The target is the HTH-type transcriptional activator RhaS from Gammaproteobacteria.

Target sequence: MKLLQRWLRKHFRLTKSIPGPLKQALESFNENAAPGVLNEQISVSQRHVERLFKHWMEMTPKQYQRILRVKRAIDYIREHSRANLAEVAHQFGFSDQAHMTREFRAIARITPGKV

Starting minibinder: SNKGEILTDLAEYIGLLRQAIKAMPKPSAHMPKLLRLMAEFRSALESGIASDADVASRERQIDTTIREIEAEEAAQ

This is the structural model for those sequences.
Amino acid sequence: MKLLQRWLRKHFRLTKSIPGPLKQALESFNENAAPGVLNEQISVSQRHVERLFKHWMEMTPKQYQRILRVKRAIDYIREHSRANLAEVAHQFGFSDQAHMTREFRAIARITPGKV
Amino acid sequence: SNKGEILTDLAEYIGLLRQAIKAMPKPSAHMPKLLRLMAEFRSALESGIASDADVASRERQIDTTIREIEAEEAAQ
């Protein structure tokens, strides 16, 4: 997976043909925005961004943000072996620990306790 | 085991790869194979029964395909 990650990083910013609003949305999602929320830096409507995501990435902005949120929570739990899972859930914008567990099962096929 | 981490990475990377392919003027002929291998790997991990040996084999297939793509890019 390291080669794939390296190749994607090399090509993530390669093309000038991706729409500016899509690029802005992808960059803003690295700021831990809650799924379904677009920040003020995005110059176009939420419906427009959703259409761009569906066309270019074949997923919704919300689904992409859900994946990133689970990924970040996994990284945090691995780095903090004694983390309180209820506190982790709130830190990463899950409504509660049960919600976080459902998202881990849906996206990663593990529970937070198995990390 | 890092199977959950790999599965989460695959979910992200499939979306990023689809975007990258559409953005390229001349994408590699190996891109459909790469997407297929990634989707199959994601499905295998979602099943919950993939062995460590199967995971390693699938990672090597993806790495081999990336090396093929990089070789094409270097030849252009």

All structures here are computed, so every effect on binding is a prediction rather than a measurement.

## Candidate 1: T8W

T8, in the binder's first helix, rests against the target's K71. Is T8W tolerated without loss of predicted affinity?

Result: No, predicted affinity falls sharply, and the starting sequence remains the working design. The variant finds no reliable binding position, perhaps because tryptophan is too bulky here.

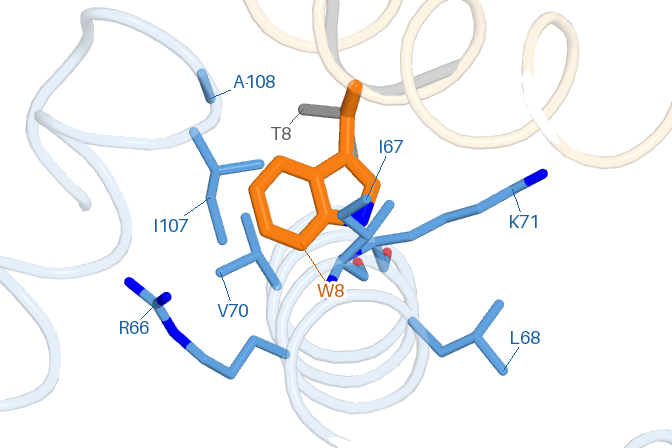
T8W laid onto the earlier pose near I67, K71 and I107, with the old side chain gray, the new one orange and target residues blue. These views use one predicted model apiece and draw its polar contacts as dashes; the description keeps to bonds found in a majority of the models.

## Candidate 2: E5A, L7Q, E73N

The binder's E5 forms a salt bridge with target R78, its L7 touches A108 and R109, and its E73 hydrogen-bonds to W7 and H11. True or false: changing all three weakens predicted binding.

Result: True, by a wide margin. The modelled complex is too uncertain to show new contacts, and the loss cannot be assigned to any one change.

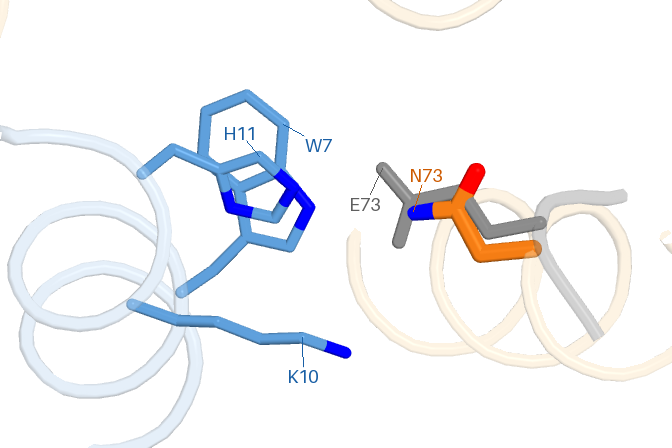
E73N laid onto the earlier pose beside target W7, K10 and H11.

## Candidate 3: I66V

I66, in the binder's third helix, lies against target L3, L4 and W7. Any predicted benefit from I66V?

Result: Yes, a clear one, and this becomes the working design. Valine keeps L3 and L4, while in the first helix binder E12 gains target Y64, L16 gains L8 and A20 gains W7. Removing a methyl group may let the binder settle more snugly.

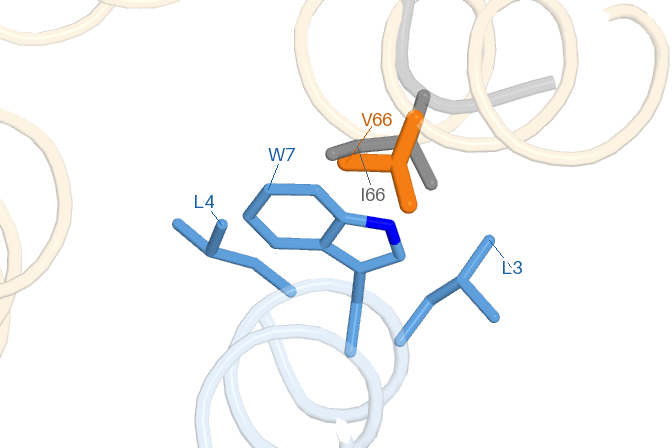
I66V with target L3, L4 and W7.

## Candidate 4: L16I

The binder's L16 touches target L8 and M57. Is the L16I variant predicted to bind worse than the working design?

Result: Yes, far worse, so leucine stays. Isoleucine keeps L8 but misses M57, and binder A20 loses target W7. Branching nearer the backbone may fit poorly among these particular neighbors.

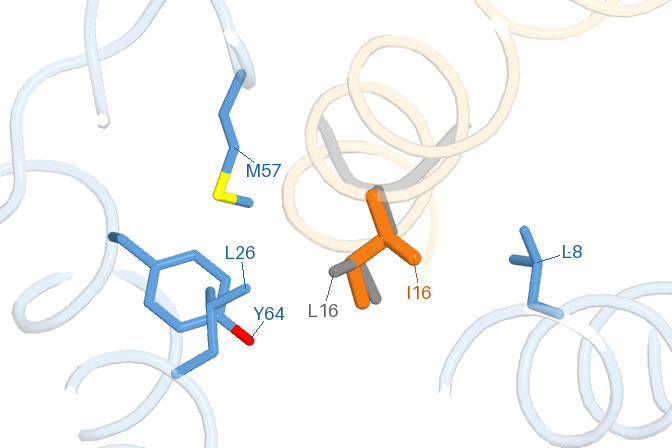
L16I with target L8, L26, M57 and Y64.

## Candidate 5: E12L

The binder's E12 lies against target Y64 and L68 and forms a salt bridge with K71. Is it correct to say that E12L outperforms the working design in predicted binding?

Result: Incorrect; it is on par and is not kept. Leucine touches target Y64 and I67. Nonpolar contact may make up for the salt bridge, which appears dispensable.

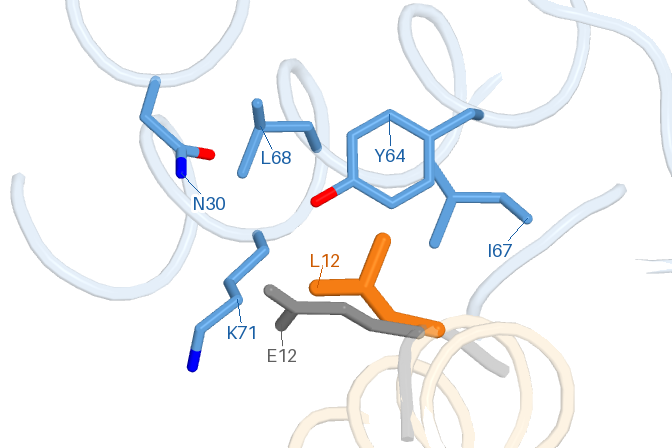
E12L with target Y64, I67, L68 and K71.

## Candidate 6: A11K, E12Q, Q19I

The binder's A11 touches target I67, and its E12 meets Y64, L68 and K71. Its Q19 sits against target I18, W56 and M57, with a backbone-to-backbone hydrogen bond to W56. Are these changes tolerated without loss of predicted affinity?

Result: Yes, predicted affinity even improves, and all three join I66V in the working design. K11 reaches target I107 and hydrogen-bonds to the backbone of A106 and I107. Q12 hydrogen-bonds to target Y64 and K71. I19 keeps the old contacts and adds target F12 and L22, a greasy pocket that should suit isoleucine better than glutamine. The credit cannot be divided among them.

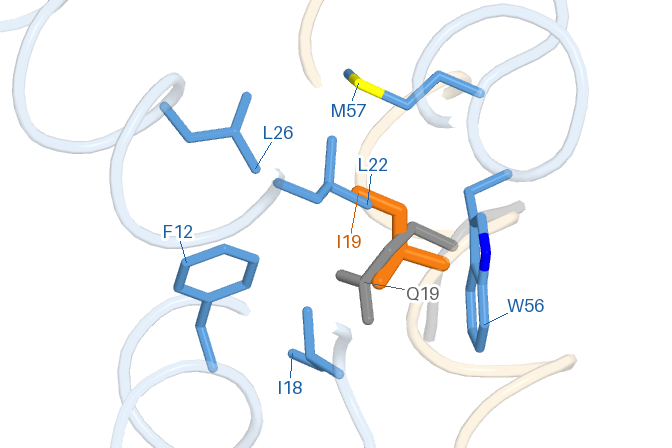
Q19I with target F12, I18, L22, W56 and M57.

## Candidate 7: L16I, K22R, E59Q

Binder L16 now touches only target L8, while K22 rests on W56 and E59 grazes M1. True or false: this variant is predicted to bind less tightly than the working design.

Result: False; it is roughly equal, and nothing is adopted. I16 reaches target L8, L26 and Y64. R22 forms a salt bridge with target E58 and hydrogen-bonds to the backbone of H55 and W56, while Q59 stays peripheral. The earlier cost of L16I may depend on its surroundings, or R22 may offset it.

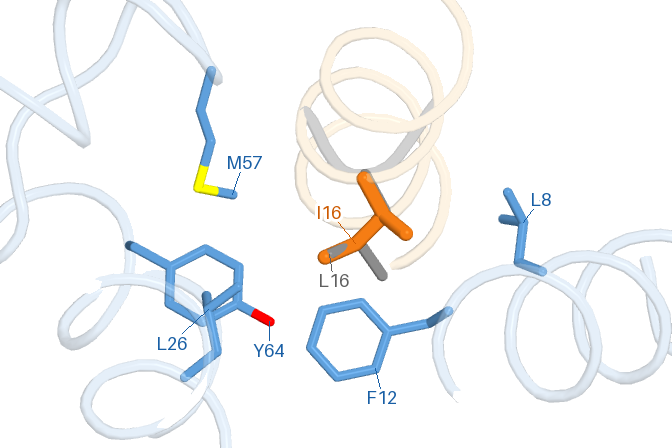
L16I with target L8, F12, L26, M57 and Y64.

## Candidate 8: Q12L, A20I, K22R

Binder Q12 hydrogen-bonds to target Y64 and K71, A20 touches W7, and K22 touches W56. Any predicted benefit from these changes?

Result: No benefit, no harm, and the working design stands. L12 lies along target Y64, I67, L68 and K71, I20 adds L8 and H11, and R22 again pairs with E58. These gains may be balanced by lost hydrogen bonds, including one from binder K11 to target A106.

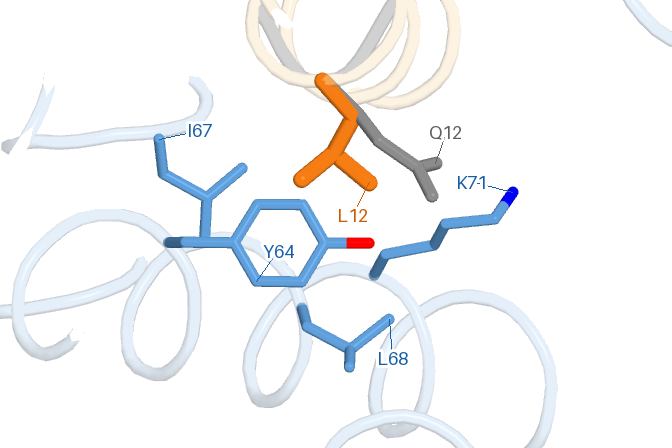
Q12L with target Y64, I67, L68 and K71.

## Candidate 9: T8I, R18M, E73Y

Binder T8 touches target K71, R18 rests on M57 and pairs with E58, and E73 hydrogen-bonds to W7 and H11. Is this variant worse in predicted binding?

Result: Yes, it is worse and is set aside. I8 adds target I67, V70 and I107, but M18 cannot form the salt bridge and Y73 only brushes W7. The lost polar contacts may matter, as may extra bulk at position 8.

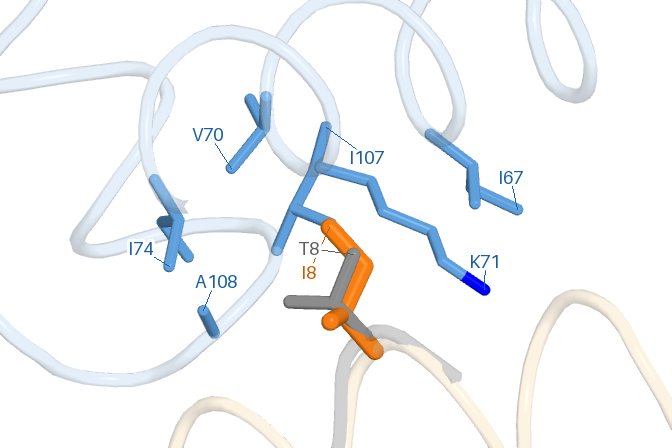
T8I with target I67, V70, K71 and I107.

## Candidate 10: E59Q

E59, in the binder's third helix, has only glancing contact with target M1. Is it correct to say that E59Q is predicted to outperform the working design?

Result: Incorrect; the two are level, so E59 stays. Glutamine is just as marginal a partner for M1, and charge here seems to matter little.

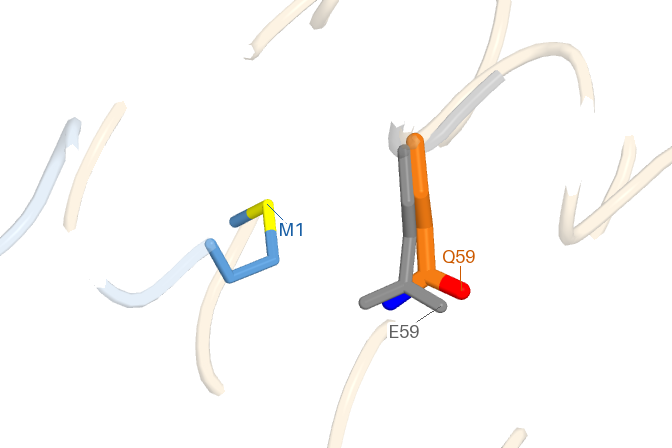
E59Q beside target M1.

## Candidate 11: E46Q, I62L, E70N

Binder E46 skims target R109, I62 sits against M1 and L4, and E70 skims L3 and W7. Are these changes tolerated without loss of predicted affinity?

Result: Yes, with predicted affinity about unchanged; none is carried forward. Q46 makes a hydrogen bond involving backbone with target R109, while L62 only grazes M1 and N70 grazes W7. These positions probably contribute little.

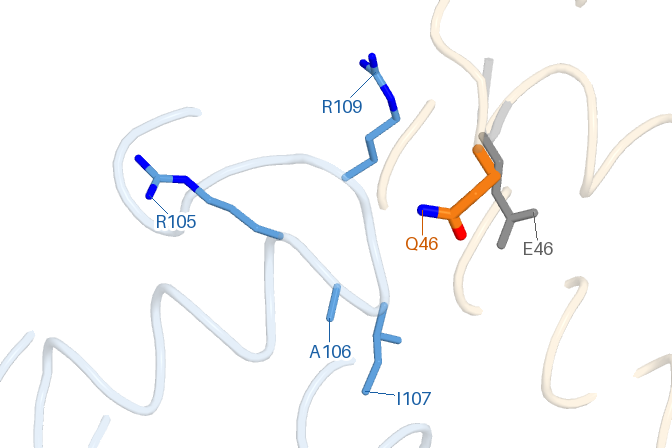
E46Q near target R105, A106, I107 and R109.

## Candidate 12: Y13I, L16W, I19F

Binder Y13 covers target M1, L4, Q5 and L8 and hydrogen-bonds to Q5 and K71. Binder L16 touches target L8, and I19 occupies the pocket by F12 and W56. True or false: these changes weaken predicted binding.

Result: True, so they are dropped. I13 keeps only target L4 and Q5. W16 reaches target F12, L26, M57 and Y64, and F19 adds S17 and P19. Yet binder Q12 loses target L68 and its hydrogen bond to K71, suggesting that the large rings displace the helix.

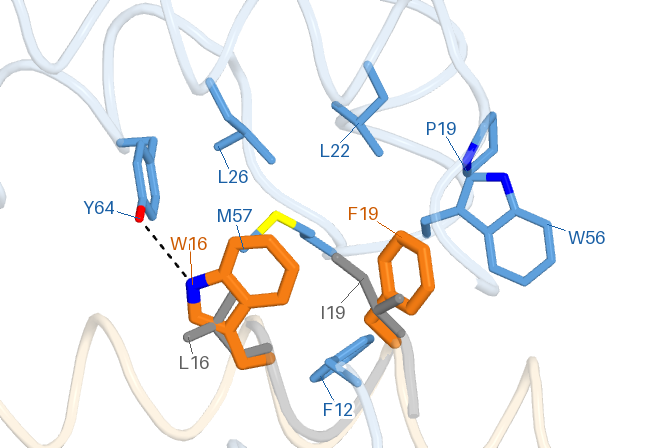
I19F and L16W with target F12, L22, L26, W56, M57 and Y64.

## Candidate 13: Y13D

The binder's Y13 spreads over target M1, L4, Q5 and L8, with hydrogen bonds to Q5 and K71. Any predicted benefit from Y13D?

Result: Neither benefit nor harm, and tyrosine stays. Aspartate keeps only the hydrogen bond to target Q5 and contact with L8. The ring evidently matters less than its broad footprint suggests.

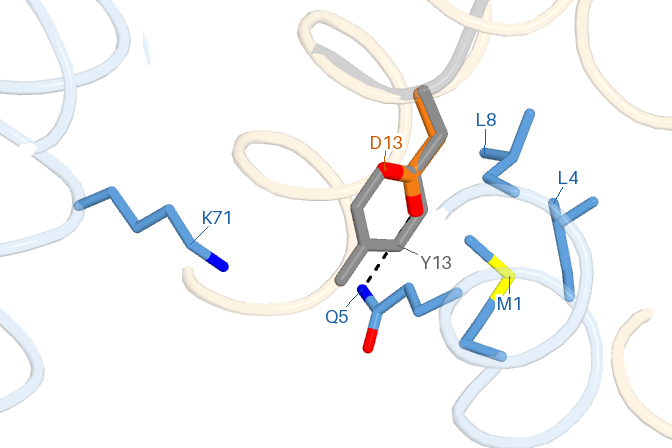
Y13D with target M1, L4, Q5, L8 and K71.

## Candidate 14: Y13F, K22V, M31I

Binder Y13 hydrogen-bonds to target Q5 and K71, K22 touches W56, and M31, in the second helix, touches W7. Is this variant predicted to be worse at binding?

Result: Yes, it is worse and is not kept. The new side chains retain the same packing partners, though F13 cannot make tyrosine's hydrogen bonds. Binder Q12 also loses its bond to target K71, and I19 loses L22. Since position 13 tolerated aspartate, the contacts offer no clear culprit.

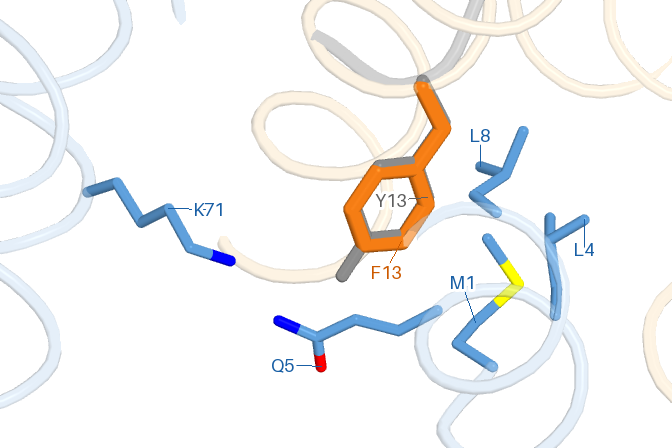
Y13F with target M1, L4, Q5, L8 and K71.

## Candidate 15: L7V, Y13V, R18L

Binder L7 touches target A108 and R109, Y13 covers the patch around L4 and Q5, and R18 pairs with E58. Is it correct to say that this variant leads the working design in predicted binding?

Result: Incorrect; it is comparable, and the working design holds. V7 keeps target A108, V13 keeps L4, Q5 and L8, and L18 rests on M57 and E58. The R18 salt bridge appears optional, making its loss a doubtful explanation for candidate 9.

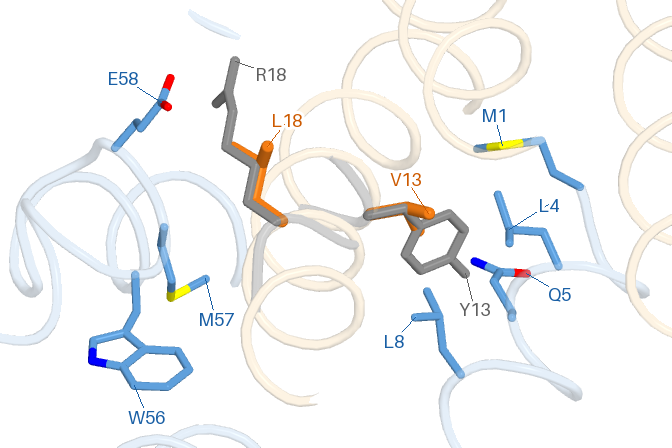
Y13V and R18L with target L4, Q5, L8, M57 and E58.

## Candidate 16: I19S, E46I, V66M

Binder I19 contacts target F12, I18, L22, W56 and M57. Binder E46 skims target R109, and V66 now meets L3, L4 and W7. Are these changes tolerated without loss of predicted affinity?

Result: No, the predicted loss is large, and they are discarded. S19 hydrogen-bonds to the backbone of target W56 but loses I18, L22 and M57. I46 and M66 keep the same partners. An underfilled pocket is a likely cause, though methionine also adds bulk where trimming helped.

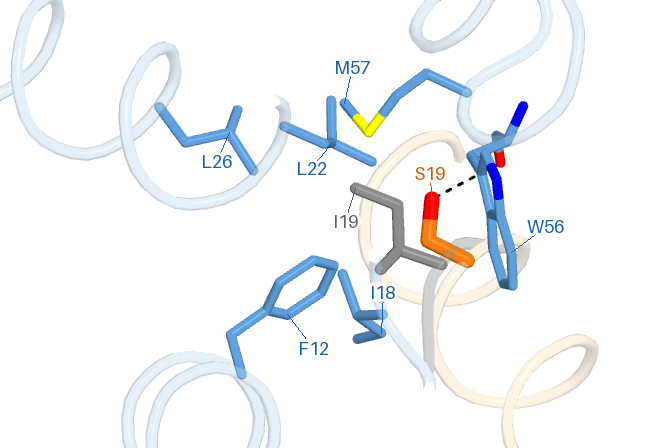
I19S with target F12, I18, L22, W56 and M57.

## Candidate 17: E5N, L17I, I19E

Binder E5 touches target I74 and pairs with R78, L17 touches W7, and I19 fills the pocket by F12 and L22. True or false: this variant is predicted to bind less tightly.

Result: True, much less tightly, so it is not adopted. N5 loses target R78, I17 shifts to L4 and L8, and E19 loses F12 and L22. A charge in a nonpolar pocket is probably costly, and the missing salt bridge may add to the loss.

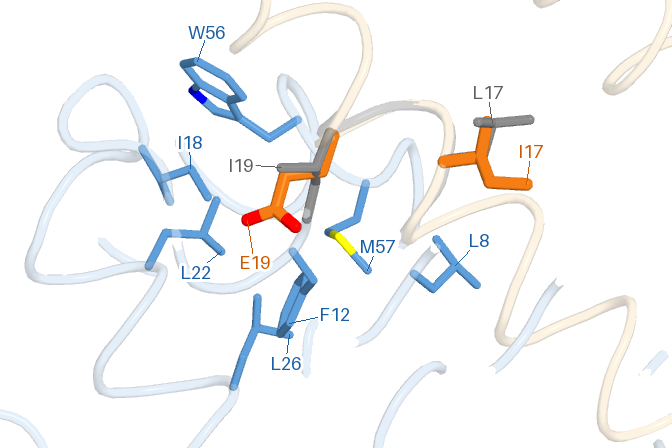
I19E and L17I with target L8, F12, I18, L22, W56 and M57.

## Candidate 18: L16F, A23T, D63I

Binder L16 touches target L8, A23 has a backbone hydrogen bond with S17, and D63 touches L3. Any predicted benefit from these changes?

Result: None; together they are a liability. F16 adds target F12, L26, M57 and Y64, T23 hydrogen-bonds to H11, and I63 only brushes M1 and L3. Binder Q12 loses its packing on target Y64 and L68 and its bond to K71, so a ring at 16 may again be disturbing the helix.

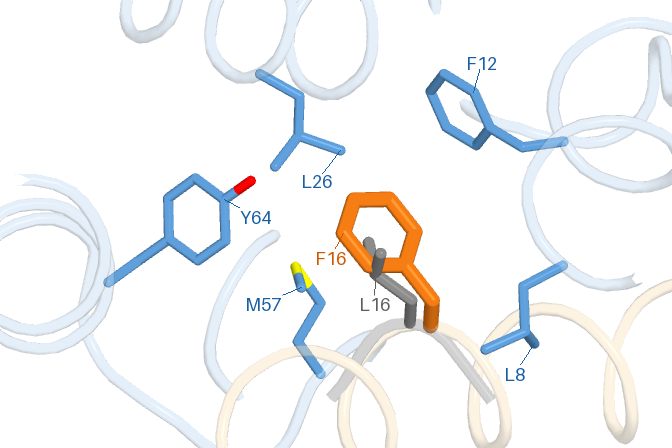
L16F with target L8, F12, L26, M57 and Y64.

## What this target wants

The best design is candidate 6, carrying A11K, E12Q, Q19I and I66V. It is predicted to bind far better than the start, with a confidently modelled interface.

Final sequence: SNKGEILTDLKQYIGLLRIAIKAMPKPSAHMPKLLRLMAEFRSALESGIASDADVASRERQIDTTVREIEAEEAAQ

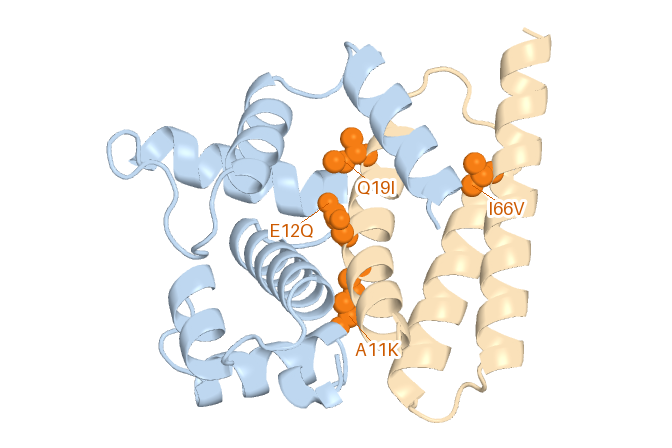
The final complex, with the target pale blue, the binder pale orange and side chains that differ from the start as orange spheres.

The binder's first helix carries most of the interface. The predictions favor a medium-sized hydrophobic side chain, isoleucine, at binder position 19, in the pocket of target F12, I18, L22, W56 and M57. They also favor K11 reaching the target backbone at A106 and I107, and glutamine or leucine at 12 against target Y64. These preferences rest largely on combined changes. The one isolated gain is in the third helix, where a compact valine at 66 suits target L3 and L4.

Leucine is the safest choice at binder position 16, and threonine at 8. Binder E5 and E73, facing target R78 and W7/H11 respectively, look worth keeping, though neither was changed alone. Binder positions 13 and 59 tolerate the single changes tried, and the salt bridge from 18 seems optional.

The predictions argue against tryptophan at binder position 8 and, less directly, against aromatic rings at 16 and serine, glutamate or phenylalanine at 19. Larger side chains often touch more of this target without improving predicted binding, so fit appears to count for more than reach.